# Mutating a nanobody against a bacterial 4Fe-4S ferredoxin-type protein

The starting design is a 125-residue nanobody with no reliably modelled position on its target, a bacterial 4Fe-4S ferredoxin-type domain-containing protein. All structures and outcomes here are computed predictions, not experimental measurements.

Target: MPSKMALVDYKRCHPEKCNSGVCAAALACSHKLLKQEAPYEIPMTDPFLCQGCGDCVRACPLKAIKIVKM

Starting nanobody: QVQLQESGGGLVQAGGSLRLSCAASGRTDSIDYMGWFRQAPGKEREFVAAIDLLRGLTKYVDSVKGRFTISRDNSKNTVYLEMNSLKPEDTAVYYCGAVVLEDDDDYPEYDPKYWGQGTQVTVSS

Predicted starting complex, target first:
């Protein structure tokens, strides 16, 4: 089965525009597949367990999170 | 617009090593991610590894962690897969794929836009 992955579009991701630098998409992921090491950092992805639910896509105010079927 | 060509496959004994290459040509500045996938006979294609071309962040399927390393050489528009400690179950056709993230809010999901033709890796016991 192809894996789905949440990936960060760096052209859209601007952590300095997020509330207190906190990535809403990382907080929305119930499987902890997007992680932000510190406020104001671009979140790191762990796409391995992603099921493509889209919570992170909907949570990002800058629409910087995309789903890719890999 | 973008062409991907894999190379480096072959026959190797278990425990051996191979390095695969994926050379990209054409409008390569549009590519956000590149990755490796594999398909064994009678199985569906599965994800192996991916790399973010801007920041160099990498991801791997668990079965290859510690054994495979994906890397990039942006000056050559090439992505590599170094495969160490190879096992017979790694036998497959390995494909390179390229992801272009479109600036289109209406697209819920993307497939890799470009694919290579594949290179055979065979690991004998």
């Amino acid at each position: 089965m192809p894996s789905k992955m949440a990936l960060v579009d760096y052209k859209r991701c601007h952590p300095e525009k997020c509330n207190s630098g906190v990535c809403a998409a990382a907080l929305a992921c119930s499987h902890k597949l997007l992680k932000q090491e510190a406020p104001y950092e671009i979140p790191m992805t762990d796409p391995f367990l992603c099921q493509g639910c889209g919570d992170c896509v909907r949570a990002c105010p800058l629409k910087a999170i995309k789903i890719v079927k890999m | 617009q973008v062409q991907l060509q894999e190379s480096g496959g072959g026959l190797v004994q278990a425990g051996g090593s191979l390095r695969l290459s994926c050379a990209a040509s054409g409008r390569t500045d549009s590519i956000d991610y590149m990755g490796w996938f594999r398909q064994a006979p009678g199985k569906e294609r599965e994800f192996v590894a991916a790399i973010d071309l801007l920041r160099g962040l990498t991801k791997y399927v668990d079965s290859v962690k510690g054994r495979f390393t994906i890397s990039r050489d942006n000056s050559k528009n090439t992505v590599y897969l170094e495969m160490n400690s190879l096992k017979p179950e790694d036998t497959a056709v390995y494909y390179c794929g390229a992801v272009v993230l479109e600036d289109d809010d209406d697209y819920p999901e993307y497939d890799p836009k470009y694919w290579g033709q594949g290179t055979q890796v065979t690991v004998s016991s």

Numbering runs sequentially along each chain, without an antibody scheme. Each design mutates the best nanobody so far, the parent sequence, and is compared with it.

## Leu54 to Gln, Asp105 to Ser, Pro108 to Leu

These mutations, one in CDR2 and two in CDR3, leave predicted stability essentially unchanged. The nanobody still has no dependable placement, so there are no contacts to interpret, and the parent sequence stays.

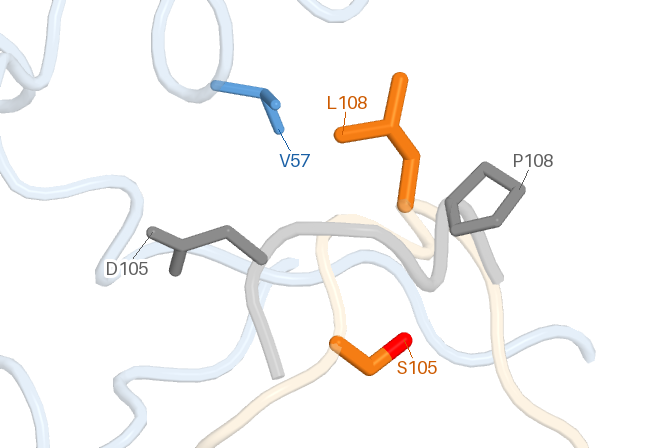
Asp105 to Ser and Pro108 to Leu near target Val57, with the old binder superposed on the new pose (old side chains gray, new orange, target blue). Only one of the repeated predictions is pictured each time, with dashes for its possible hydrogen bonds; some don't hold up in repeat predictions, and the text doesn't count them.

## Leu101 to Phe

This CDR3 mutation is predicted to stabilize the complex greatly. A defined pose emerges, with Phe101 against target Asp9, Lys66 and Val68. Its flat ring probably covers the valine and the aliphatic parts of the charged residues better than leucine can. Phe101 is carried forward.

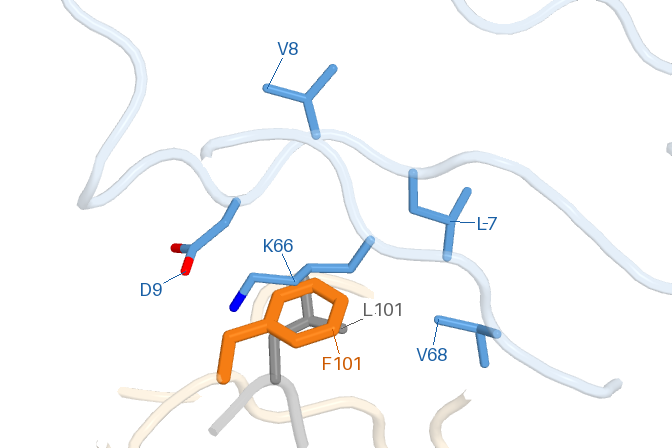
Leu101 to Phe among target Leu7, Val8, Asp9, Lys66 and Val68.

## Arg55 to Tyr, Lys59 to Met, Asp105 to Tyr

Together, these are predicted to stabilize the complex. In CDR2, Arg55 hydrogen-bonds to the backbone of target Ile42 and Pro43, whereas Tyr55 rests on target Tyr10 and Ile42. Position 59 moves from target Met5 and Pro47 to Leu7 and Thr45, while 105 makes no lasting contact either way. Extra nonpolar packing may explain the gain, though no single mutation can be credited. All three join the parent sequence.

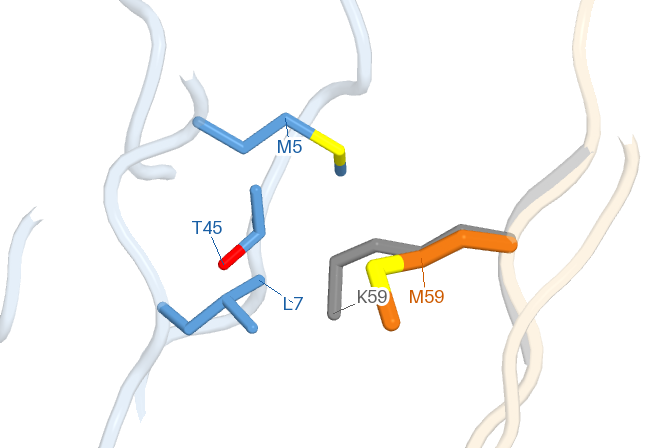
Lys59 to Met beside target Met5, Leu7 and Thr45, with the old binder superposed on the new pose.

## Phe101 to Lys

Lysine here is predicted to destabilize the complex severely. Phe101 now touches target Leu7 as well as Asp9, Lys66 and Val68, but with Lys101 the pose becomes uncertain. A flexible, charged chain presumably cannot replace the ring, even with an aspartate nearby. Phe101 stays.

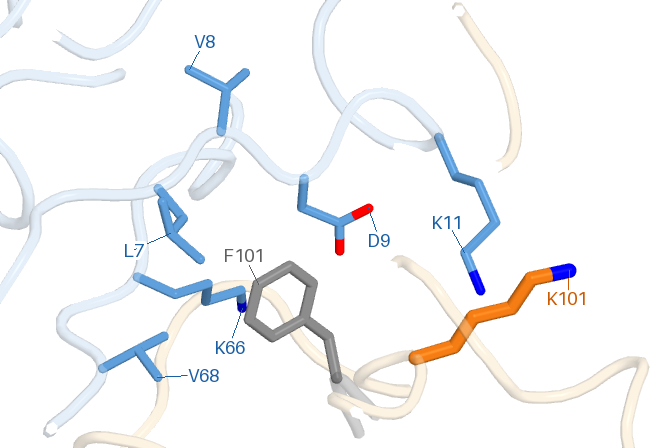
Phe101 to Lys, superposed on the earlier pose, with target Leu7, Val8, Asp9, Lys11, Lys66 and Val68.

## Phe101 to Tyr, Tyr110 to Ile, Pro112 to Ser

A large destabilization is predicted for this CDR3 combination. Tyr101 keeps target Asp9 and Lys66 but loses Leu7 and Val68. Ile110 preserves the packing on target Lys66 and Val68 and the backbone pairing with Ile67, but not that with Lys69. Ser112 gives up a glancing contact. This design alone cannot apportion the loss, and it is discarded.

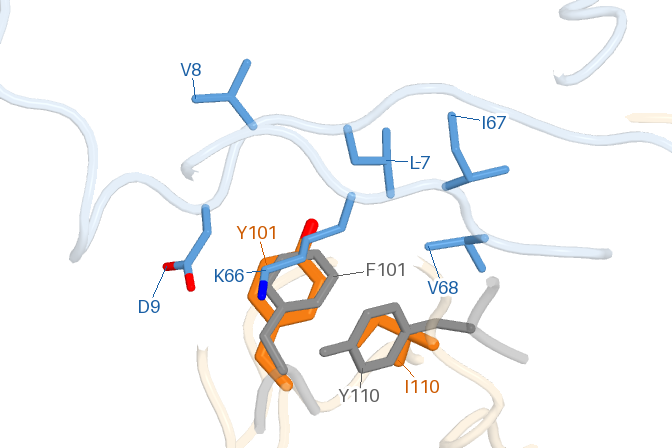
Phe101 to Tyr and Tyr110 to Ile, with target Leu7, Val8, Asp9, Lys66, Ile67 and Val68.

## Pro112 to Thr

Threonine is predicted to destabilize the complex. Pro112 only grazes target Val68 and Lys69, and Thr112 makes no persistent contact. Nearby, binder Glu109 loses its salt bridge to target Lys4 and its packing on Ile67. Proline may therefore matter by restraining the shape of CDR3, and it is retained.

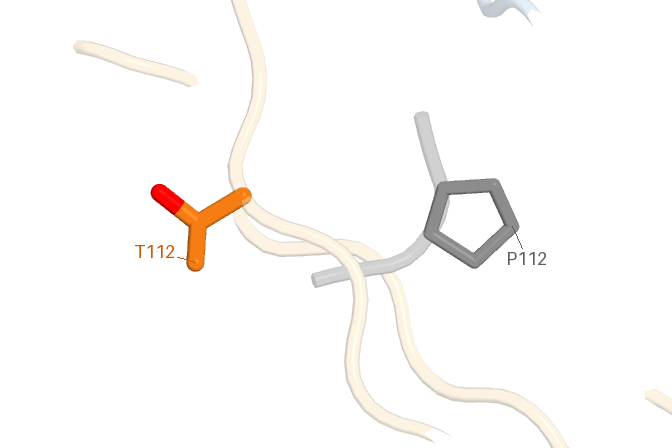
Pro112 to Thr, with the old binder superposed on the new pose and no target residue near enough to draw.

## Phe101 to Trp

The larger ring is predicted to destabilize the complex. Trp101 touches the same target residues as phenylalanine, Leu7, Asp9, Lys66 and Val68, so the contacts do not explain the loss. Indole may simply fit less comfortably. Phe101 remains.

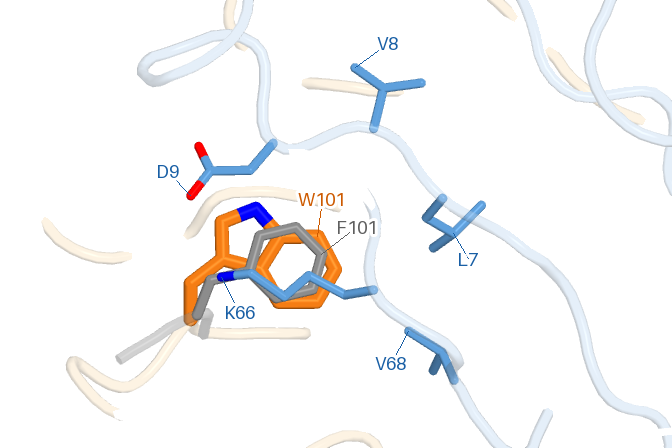
Phe101 to Trp among target Leu7, Val8, Asp9, Lys66 and Val68.

## Tyr55 to Arg, Leu57 to Lys, Pro108 to Tyr

This set is predicted to destabilize the complex and is dropped. Arg55 still lies against target Tyr10 and Ile42, but Lys57 keeps only Tyr10, losing leucine's contact with target Met44. Tyr108 turns a light touch on target Ile67 into packing and backbone hydrogen bonding, and reaches target Val57, while binder Glu109 loses its Lys4 salt bridge and Ile67 contact. Either charging CDR2 or rearranging CDR3 could be responsible.

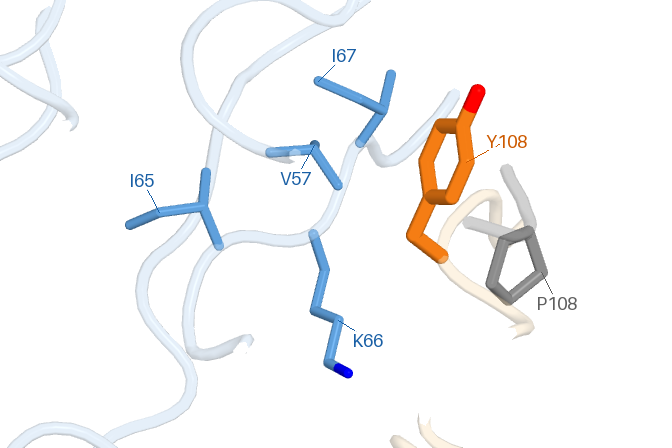
Pro108 to Tyr beside target Val57, Ile65, Lys66 and Ile67.

## Phe101 to Tyr

On its own, this mutation is predicted to destabilize the complex sharply. Tyr101 again keeps target Asp9 and Lys66 while losing Leu7 and Val68. The added hydroxyl probably resists burial and displaces the ring from these hydrophobic partners, which could suffice to explain the earlier combination containing Tyr101. The parent sequence keeps phenylalanine.

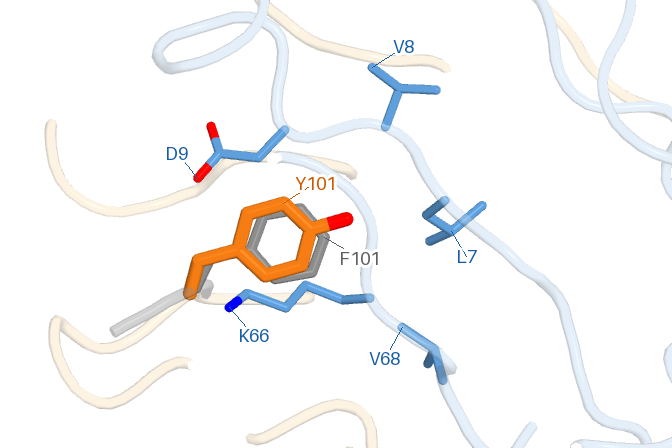
Phe101 to Tyr with target Leu7, Val8, Asp9, Lys66 and Val68.

## Met59 to Lys, Tyr107 to Arg, Asp111 to Glu

Predicted stability hardly moves with these three. Lys59 keeps target Leu7, reaches Pro47 and hydrogen-bonds to Thr45, where methionine only packs. Arg107 loses tyrosine's contact with target Val57, and Glu111 loses aspartate's salt bridge to target Lys69. Gains may offset losses, or these positions may be tolerant. The parent sequence stands.

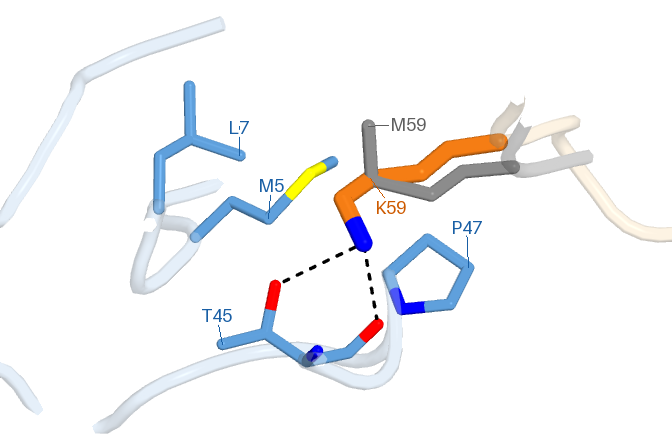
Met59 to Lys beside target Met5, Leu7, Thr45 and Pro47.

## Leu54 to Tyr

Tyrosine at this CDR2 position is predicted to stabilize the complex. Leu54 touches only target Tyr10, whereas Tyr54 also reaches Lys11. The broader side chain plausibly spans the target's ring and the lysine's hydrocarbon stem. Tyr54 enters the parent sequence.

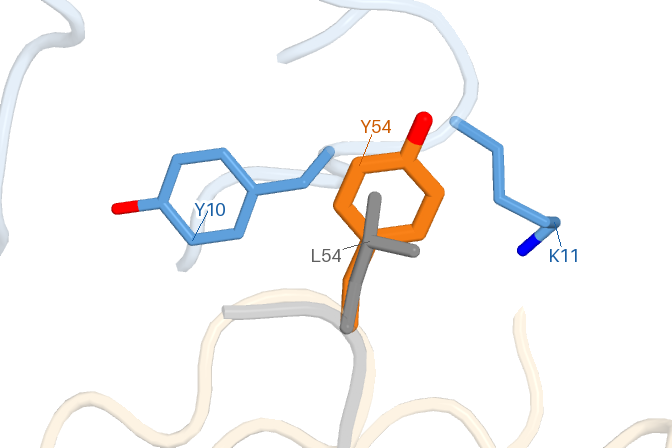
Leu54 to Tyr against target Tyr10 and Lys11.

## Tyr110 to Phe

Removing this hydroxyl is predicted to destabilize the complex. Tyr110 packs against target Lys66 and Val68 and pairs its backbone with Ile67 and Lys69, as an added β-strand would. Phe110 sustains none of this. The contacts do not show why, since Ile110, also without a hydroxyl, keeps most of them. Tyrosine stays.

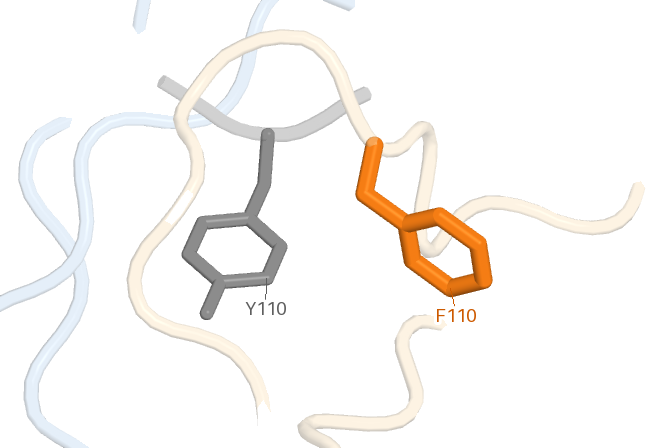
Tyr110 to Phe, with the old binder superposed on the new pose and no target residue within drawing range.

## Tyr110 to Ser

Serine, too, is predicted to destabilize the complex. Position 110 loses its packing and backbone pairing, the pose shifts, and binder Glu109 parts from target Lys4. This side chain seems to help seat CDR3 along the target strand, so Tyr110 is kept.

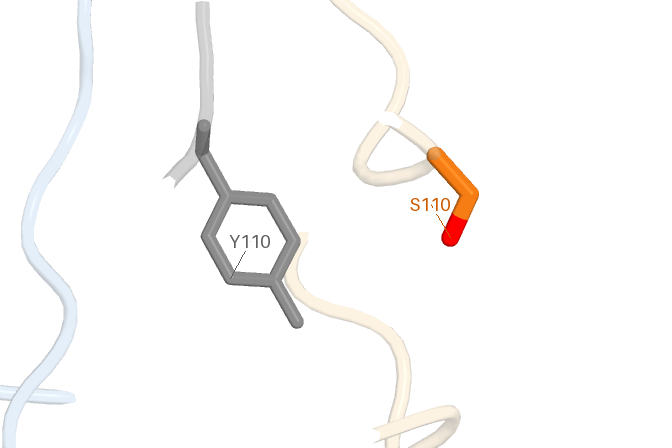
Tyr110 to Ser, with the old binder superposed on the new pose and no target residue close enough to show.

## Asp32 to Glu

Lengthening this CDR1 acid is predicted to destabilize the complex. Both versions form a salt bridge with target Lys11 and sit near the like charge of target Asp9. Glu32 adds packing on Lys11, but binder Phe101 loses target Leu7, suggesting that the extra methylene disturbs a more valuable contact. Asp32 is retained.

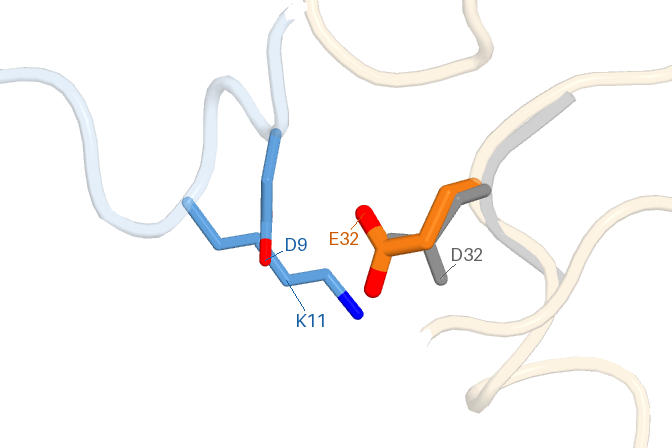
Asp32 to Glu beside target Asp9 and Lys11.

## Tyr54 to Phe, Asp111 to Ser, Pro112 to Ala

The prediction for this trio is a destabilized complex. Phe54 preserves the contacts with target Tyr10 and Lys11, Ser111 merely brushes target Val68 instead of Lys69, and Ala112 loses proline's faint contacts. The pose shifts, separating binder Phe101 from target Val68. Removing proline may contribute, as with Thr112, but its effect is not isolated. None is adopted.

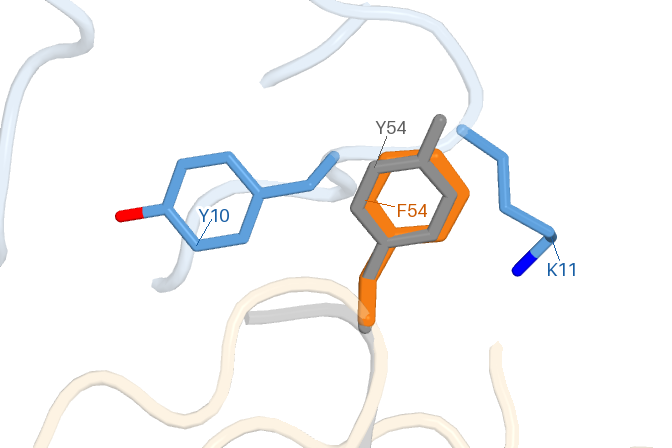
Tyr54 to Phe against target Tyr10 and Lys11.

## Asp52 to Pro, Leu57 to Ile, Asp103 to Tyr

These mutations are predicted to destabilize the complex strongly. Pro52 still touches target Tyr10, but Ile57 only skims Tyr10, Ile42 and Met44, and binder Tyr54 loses Tyr10. Tyr103 replaces a salt bridge to target Arg12 with packing. A distorted CDR2 and the lost charge pair are both plausible causes, and the parent sequence is unchanged.

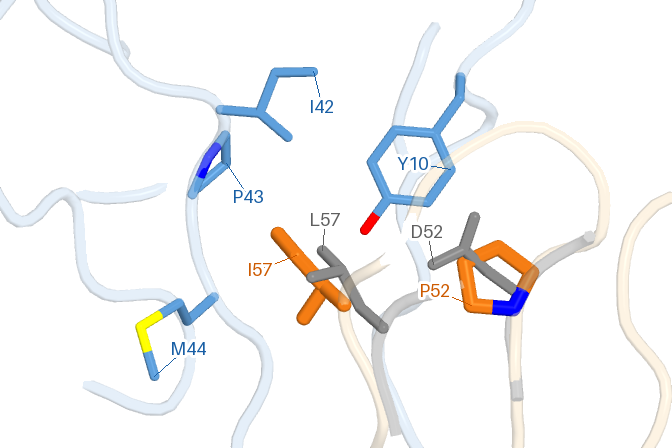
Leu57 to Ile and Asp52 to Pro near target Tyr10, Ile42, Pro43 and Met44.

## The resulting nanobody and what the target wants

The best design carries Leu54 to Tyr, Arg55 to Tyr, Lys59 to Met, Leu101 to Phe and Asp105 to Tyr. It has a confidently modelled interface and is predicted to form a far more stable complex than the starting nanobody.

Final nanobody: QVQLQESGGGLVQAGGSLRLSCAASGRTDSIDYMGWFRQAPGKEREFVAAIDLYYGLTMYVDSVKGRFTISRDNSKNTVYLEMNSLKPEDTAVYYCGAVVFEDDYDYPEYDPKYWGQGTQVTVSS

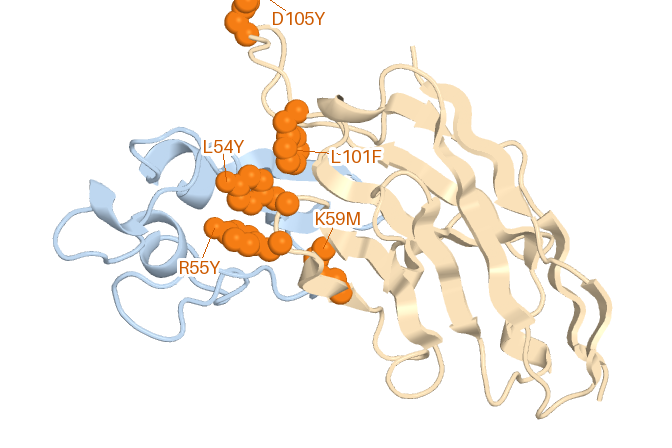
The whole final complex, with the target pale blue, the binder pale orange and side chains that differ from the start as orange spheres.

Above all, the predictions favor phenylalanine at binder position 101, covering target Leu7, Asp9, Lys66 and Val68. Leucine, lysine and tyrosine fare much worse, and tryptophan also falls short. They favor Tyr110 along the target strand from Lys66 to Lys69, with Pro112 behind it.

Around target Tyr10, the favored surface is aromatic and nonpolar: binder Tyr54, Tyr55 and Leu57, although only Tyr54 is tested alone. Position 59 appears more permissive. Binder Tyr33 meets target Leu7 and Val8, and framework Phe37 and Phe47 cover target Met70, but these are untested.

Acids complete the modelled interface, pairing binder Asp32, Asp103 and Glu109 with target Lys11, Arg12 and Lys4, respectively. The predictions argue against lengthening Asp32, replacing Pro112 or Tyr110, and putting a polar tip on the side chain at 101.